Mutating a minibinder against an archaeal SWIM-type domain protein

The target is a SWIM-type domain-containing protein from Thermoprotei.

Target sequence: MSGSSPEDECSDISEGLGEKSREKAKKAAKEGRVVLVYKEPEIAFFLGSDGDYLVVPYTYCSCKDFSLNVIARKRRKACYHMLSYCLSKSMGTLVEHQVRDRVELTSFVRETLLGGRAEGLRKLINITESSRKGEK

Starting binder sequence: SLEEAAEIIADLFSGLSDKEVKELAKELFKSAYRRTGSPREAARAVIRILYAIFGDELEGISEEAARKLARYVDEYARA

Backbone model:
Amino acid sequence: MSGSSPEDECSDISEGLGEKSREKAKKAAKEGRVVLVYKEPEIAFFLGSDGDYLVVPYTYCSCKDFSLNVIARKRRKACYHMLSYCLSKSMGTLVEHQVRDRVELTSFVRETLLGGRAEGLRKLINITESSRKGEK
Amino acid sequence: SLEEAAEIIADLFSGLSDKEVKELAKELFKSAYRRTGSPREAARAVIRILYAIFGDELEGISEEAARKLARYVDEYARA
Repeated sequence: MSGSSPEDECSDISEGLGEKSREKAKKAAKEGRVVLVYKEPEIAFFLGSDGDYLVVPYTYCSCKDFSLNVIARKRRKACYHMLSYCLSKSMGTLVEHQVRDRVELTSFVRETLLGGRAEGLRKLINITESSRKGEK
Repeated sequence: SLEEAAEIIADLFSGLSDKEVKELAKELFKSAYRRTGSPREAARAVIRILYAIFGDELEGISEEAARKLARYVDEYARA
């Protein structure tokens, strides 16, 4: 029942990922960099230092590694952003920030696909984090 | 071929706006098809996801249209 590690639960999709990528995914999961914004279907974002990526769990990631190595070359089953989603879910660190409406969701996706960063989402998360951090 | 089928699916959504959205549709279809083995289910998945994201901009696409398109896509993928 409980006793499986997050790495065990996500082992299927980690096939073909090197150790460095697996460590990146685990670090990002621990840091809460994966944000679920919509549930049916699940739509999430990976908020990275080098850029942000749209993640449709187990179906799609907007990063170049997914397009090149998962879809085109079939070298692995997922990019490390997708693995980070799985680990975040298993570890209980998945940040949930439901969009208020479709306009907001559309905006986050467009900003990410066109500009490489989910600027609107980042501002909302930073504001929430700042409020929490400042309250004592 | 799979690439040709993905292009056909993406063209359904090309009237939306950005070529990045067309590319999203293509990549979603290819990945969904690889996971399910079914052009019909892959097309349905793509439509469901894109309606969630862009629904106000996708007026008129129905599940019936998606099934018809998946049939055509399957024929091209096998040719």

All structures and binding effects here are model predictions, and none is an experimental measurement.

Variant 1. Arginine in place of both Ser17 and Asp56 makes a far poorer predicted binder than the starting design, which remains the reference. Asp56, in the binder's third helix, forms a salt bridge with target Arg102, whereas the new arginine finds no steady partner and may be repelled. Loop position 17 has no lasting target contact either way.

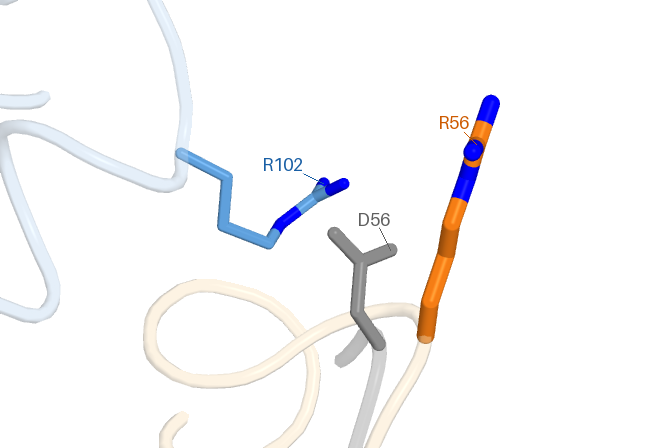
Arginine in place of binder Asp56 near target Arg102, with old side chains gray, new ones orange and target residues blue. Here and below, any dashes link polar atoms that lie close in one sampled model; the text follows the consensus of the predictions, so the two can differ.

Variant 2. With asparagine in place of Asp56 and valine in place of Glu57, the binder scores below the reference. Asn56 lies against target Arg102 and hydrogen-bonds to target Thr106, while Val57 has no stable contact. The salt bridges to the target's Arg102 and Arg110 are gone, and the new polar contact apparently cannot compensate.

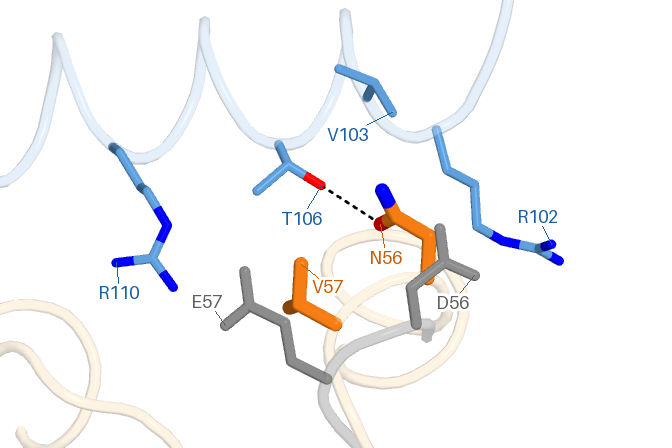
Binder Asn56 and Val57 with target Arg102, Val103, Thr106 and Arg110.

Variant 3. Histidine in place of Ser17, with asparagine in place of Glu57, is predicted to bind much more weakly. Neither new residue engages the target steadily. Target Arg110 loses its salt bridge to binder Glu57 and its packing with binder Phe54, suggesting that the acid helps organize this patch, although His17 may share the blame.

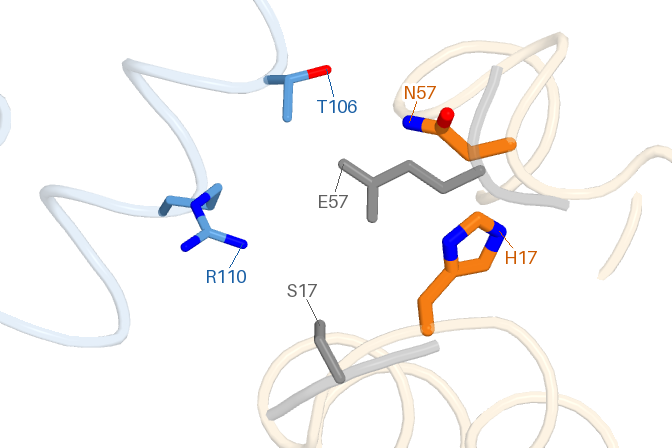
The Asn57 and His17 mutations, with target Thr106 and Arg110.

Variant 4. Alanine in place of Val21 and glycine in place of Ala52 together score far below the reference. Val21 only grazes target Arg110, but Ala52 nestles against the target's Tyr38 and Pro41. Glycine keeps the backbone hydrogen bond to target Arg102 and gives up that packing, and contacts from binder Ser31, Arg35 and Arg48 also lapse. Glycine's flexibility may additionally loosen the third helix.

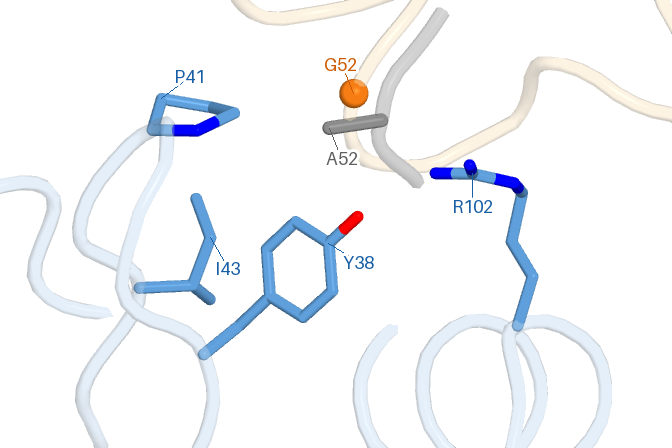
Glycine in place of binder Ala52 beside target Tyr38, Pro41, Ile43 and Arg102.

Variant 5. Aspartate in place of Arg34 and glutamate in place of Asp56 leave predicted binding about the same, so neither is kept. Arg34, in the second helix, hydrogen-bonds to the backbone of target Ile71 but sits near the like charge of target Lys74. Asp34 forms a salt bridge with that lysine instead. Glu56 loses the bridge to target Arg102, so a gain and a loss may cancel.

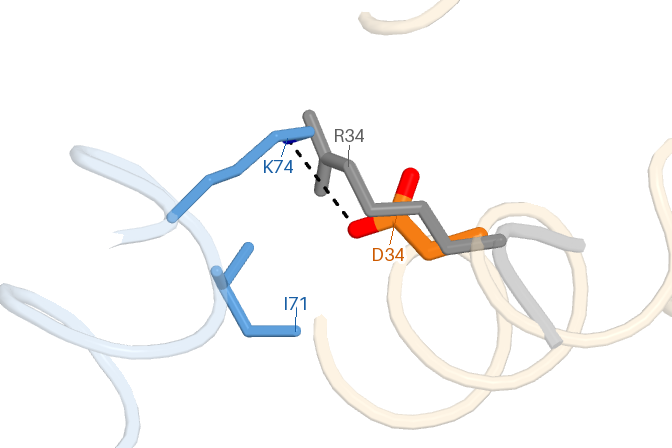
Aspartate in place of binder Arg34, with target Ile71 and Lys74.

Variant 6. The binder with isoleucine in place of Ser31 and aspartate in place of Gly55 scores far below the reference. The model cannot place it reliably on the target. Ser31 fits against target Phe66 and hydrogen-bonds to the backbone of target Thr59, while Gly55 just brushes target Arg102. Larger side chains could crowd either site.

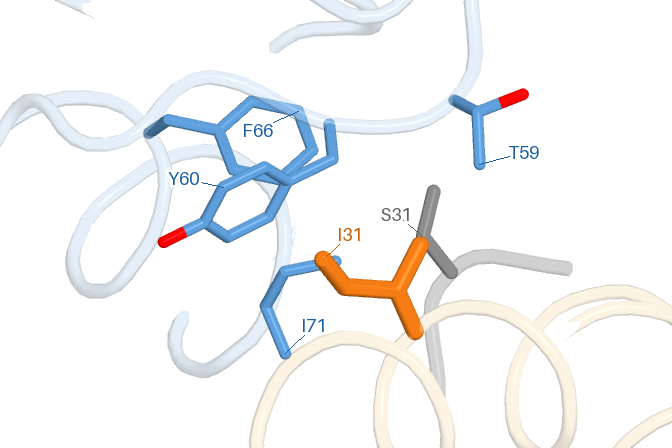
Isoleucine in place of binder Ser31 among target Thr59, Tyr60, Phe66 and Ile71.

Variant 7. Histidine in place of Ser31 and methionine in place of Ala52 yield a much poorer predicted binder. Again the binding arrangement is uncertain. Both original residues are small and lie directly against the target, at its Phe66 and its Tyr38 and Pro41 respectively, so added bulk plausibly holds the helices away.

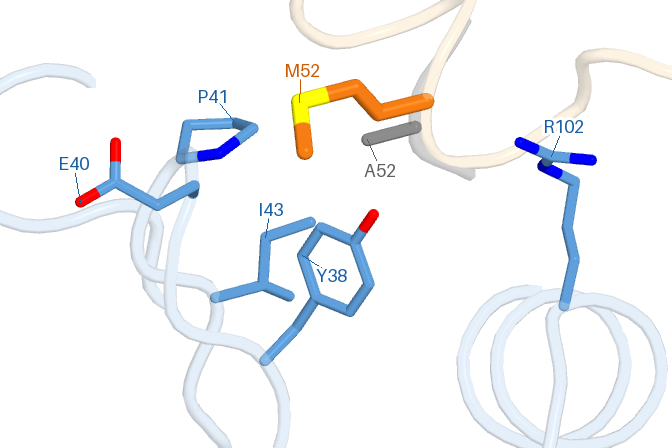
Binder Met52, overlaid on the reference pose, with target Tyr38, Glu40, Pro41, Ile43 and Arg102.

Variant 8. Given glutamate in place of Arg48 and arginine in place of Gly60, the binder is predicted to bind far more weakly. Arg48, on the third helix, pairs with target Glu40 and rests on target Pro41. Glutamate keeps only a faint touch on the proline and brings a like charge toward Glu40. Binder position 60 stays out of contact, though replacing a loop glycine could strain the fold.

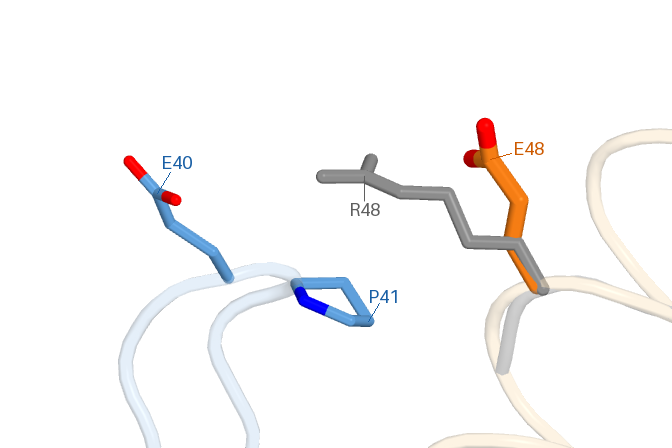
Glutamate in place of binder Arg48 near target Glu40 and Pro41.

Variant 9. Isoleucine in place of Leu28, with glycine in place of Ser31, gives a better predicted binder and becomes the reference. Ile28 packs against target Tyr60 as leucine does. Gly31 gives up serine's hydrogen bond and only skims the target's Thr59, Phe66 and Ile71. Binder Arg34 shifts its hydrogen bonding from the target backbone at Ile71 to Val70 and Arg76, while binder Glu20 and Leu24 leave target Leu113. The second helix may seat more comfortably, but the mutations' contributions cannot be separated.

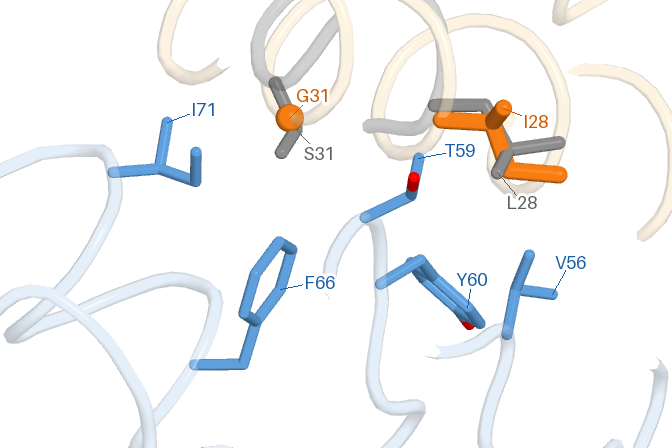
Binder Gly31 and Ile28 with target Val56, Thr59, Tyr60, Phe66 and Ile71.

Variant 10. Valine in place of Gly31 and glutamine in place of Glu57 score far below the new reference. No dependable complex emerges. Glutamine removes the charge that pairs with target Arg110, and valine adds a branched side chain where glycine lies close to the target. Together with the isoleucine and histidine results, this suggests little room at position 31.

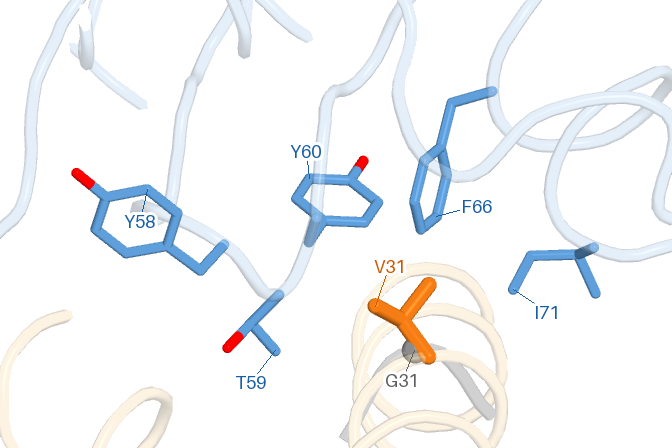
Binder Val31, overlaid on the reference pose, with target Tyr58, Thr59, Tyr60, Phe66 and Ile71.

Variant 11. With glutamine in place of Glu27 and valine in place of Ile49, the binder scores level with the reference, which stands. Gln27 still lies against target Tyr60, and Val49 still meets the target's Pro41 and Val56. Binder Leu24 also regains target Leu113. These conservative changes preserve the packing, and the charge at position 27 seems dispensable.

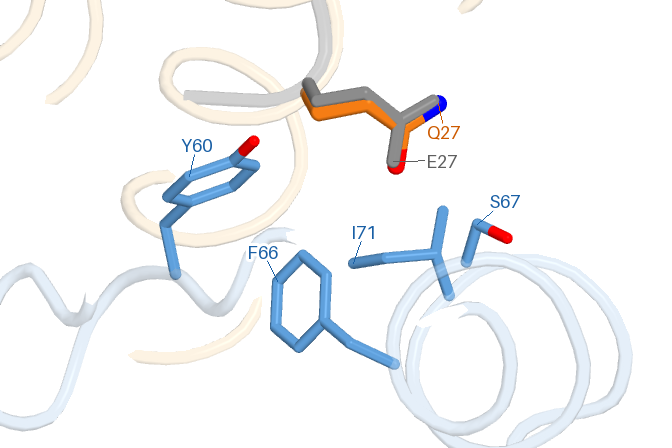
Glutamine in place of binder Glu27 near target Tyr60, Phe66, Ser67 and Ile71.

Variant 12. Glycine in place of Ala52 and leucine in place of Phe54 make a far poorer predicted binder. Gly52 retains only glancing contacts, losing the backbone hydrogen bond to target Arg102. Leucine hardly reaches target Thr106, whereas the phenyl ring covers both it and target Arg110. Binder Arg48 and Asp56 lose contacts too, consistent with a loosened third helix.

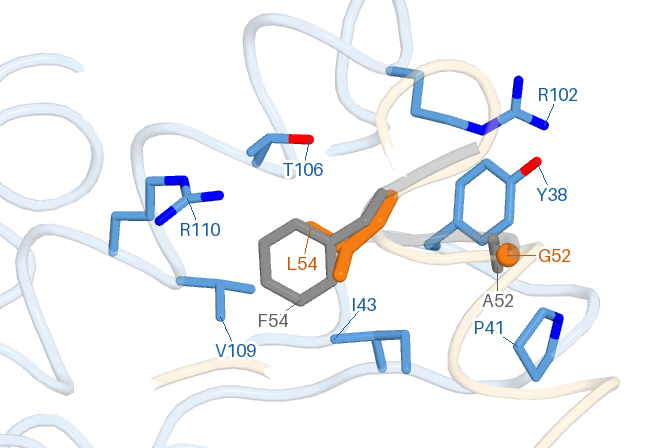
Binder Gly52 and Leu54 with target residues including Tyr38, Pro41, Arg102, Thr106 and Arg110.

Variant 13. Phenylalanine in place of Glu27, with histidine in place of Ile53, is predicted to bind much more weakly. Its position on the target is unresolved. Ile53 occupies a hydrophobic patch formed by the target's Ile43, Leu105 and Val109, probably a poor home for a polar ring. Phe27 could also crowd target Tyr60.

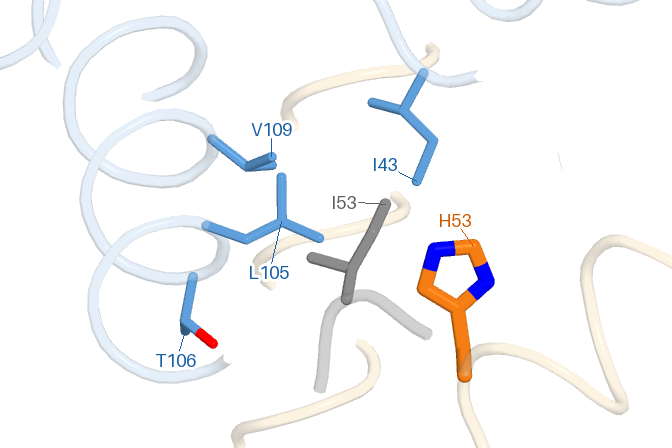
Binder His53, overlaid on the reference pose, with target Ile43, Leu105, Thr106 and Val109.

Variant 14. Glutamine in place of Ala32 and lysine in place of Arg35, both in the second helix, score below the reference. Gln32 turns a marginal contact with target Thr59 into packing and a hydrogen bond. Lys35 still lies along target Tyr58 and bonds to its backbone, replacing arginine's bond to Thr59. These contacts do not explain the decline.

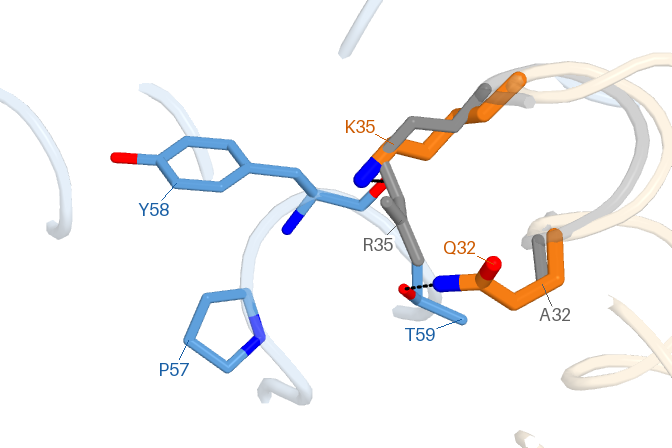
Binder Lys35 and Gln32 beside target Pro57, Tyr58 and Thr59.

Variant 15. Isoleucine in place of Arg48 and phenylalanine in place of Tyr51 produce a much poorer predicted binder. The model settles on no trustworthy placement. Isoleucine removes the long, positive side chain that rests on target Pro41. Tyr51 bonds to target Arg102 through its backbone, which phenylalanine shares, so suspicion leans toward position 48, although the lost hydroxyl could matter.

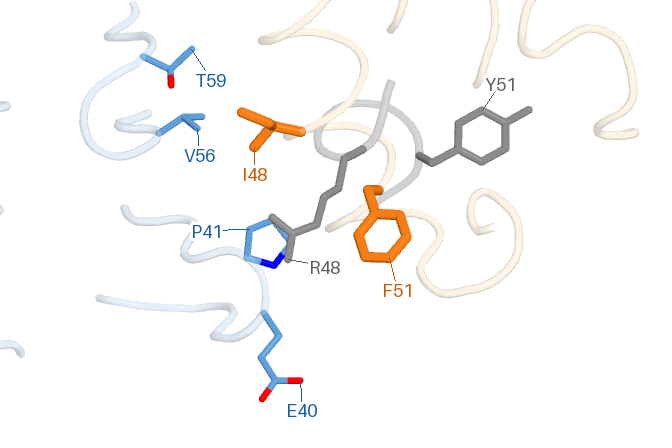
Binder Ile48 and Phe51 with target Glu40, Pro41, Val56 and Thr59.

Variant 16. Predicted binding is essentially unchanged with methionine in place of Lys30 and histidine in place of Arg34, and the reference stays. Met30 takes over the packing against target Ile71. His34 merely brushes target Lys77, dropping arginine's bonds to the target backbone, while binder Glu27 gains a hydrogen bond to target Ser67. As in variant 5, Arg34 appears replaceable.

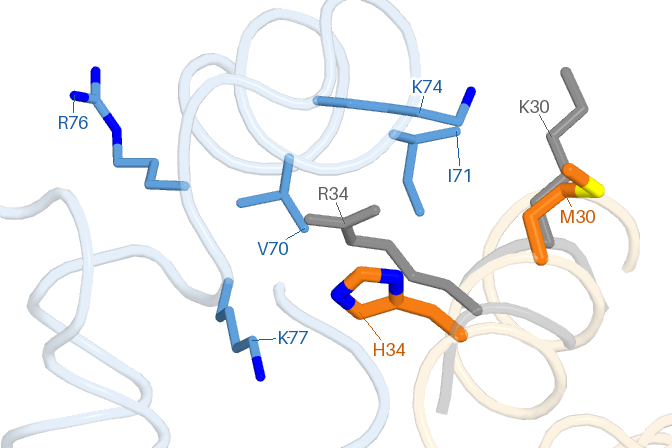
Binder His34 and Met30 with target Val70, Ile71, Lys74, Arg76 and Lys77.

Variant 17. A binder with leucine in place of Phe54 and alanine in place of Asp56 is predicted to bind more weakly. Leu54 again falls short of target Arg110, and Ala56 cannot form the salt bridge to target Arg102. Binder Ala52 also loses its backbone bond to Arg102, and binder Arg48 leaves target Pro41, suggesting that these neighboring contacts support one another.

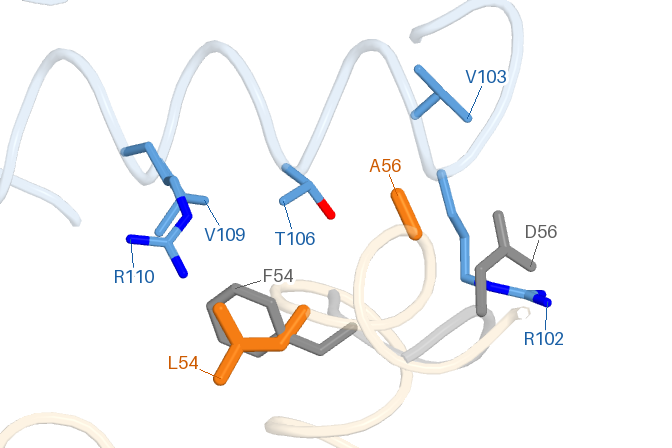
Binder Leu54 and Ala56 with target Arg102, Val103, Thr106, Val109 and Arg110.

Variant 18. Arginine in place of Lys22 and lysine in place of Ala45 score above the reference, and both are kept. Position 22 has no steady target contact before or after. From the third helix, Lys45 reaches where alanine cannot, packing against target Thr59 and hydrogen-bonding to it as binder Arg35 gives up that bond. Binder Leu24 regains target Leu113. Lys45 is the likelier contributor, though it is not tested alone.

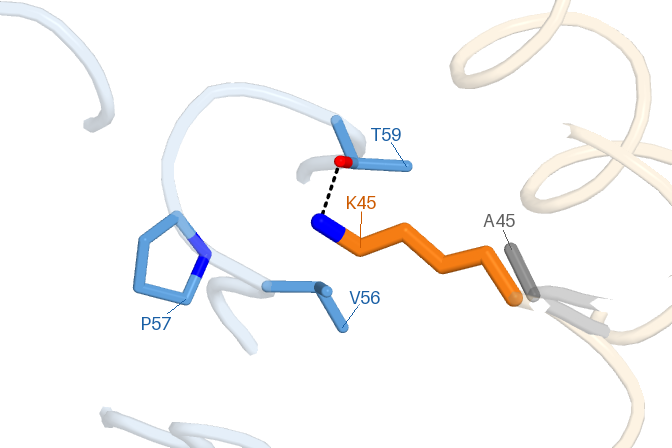
Lysine in place of binder Ala45 beside target Val56, Pro57 and Thr59.

Variant 18 is the best predicted binder overall, differing from the start by Arg22, Ile28, Gly31 and Lys45, and its complex is modelled with confidence.

Final binder sequence: SLEEAAEIIADLFSGLSDKEVRELAKEIFKGAYRRTGSPREAARKVIRILYAIFGDELEGISEEAARKLARYVDEYARA

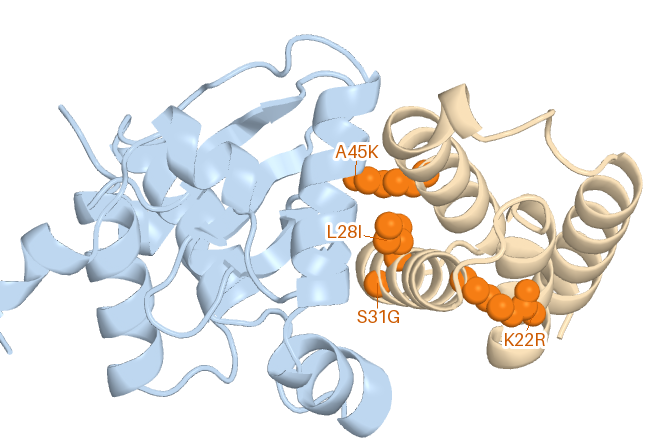
The final complex, with the target pale blue, the binder pale orange and the changed side chains as orange spheres.

The predictions, all drawn from paired mutations, favor a closely fitting third helix. It carries alanine at 52 against target Tyr38 and Pro41, isoleucine at 53 in the hydrophobic patch around target Val109, and phenylalanine at 54 over target Thr106 and Arg110. Arg48 and an aliphatic residue at 49 cover target Pro41, and Lys45 reaches target Thr59. Acids at binder positions 18, 56 and 57 complement the target's Arg110 and Arg102, though the salt bridge from 56 is not always needed.

On the second helix, the predictions favor aliphatic residues at 24 and 28 against target Tyr60 and a very small residue at 31, while 30 and 34 tolerate change. They argue against bulk at 31, shrinking or enlarging Ala52, replacing Arg48, a polar ring at 53, leucine at 54, a positive charge at 56 and loss of the acid at 57.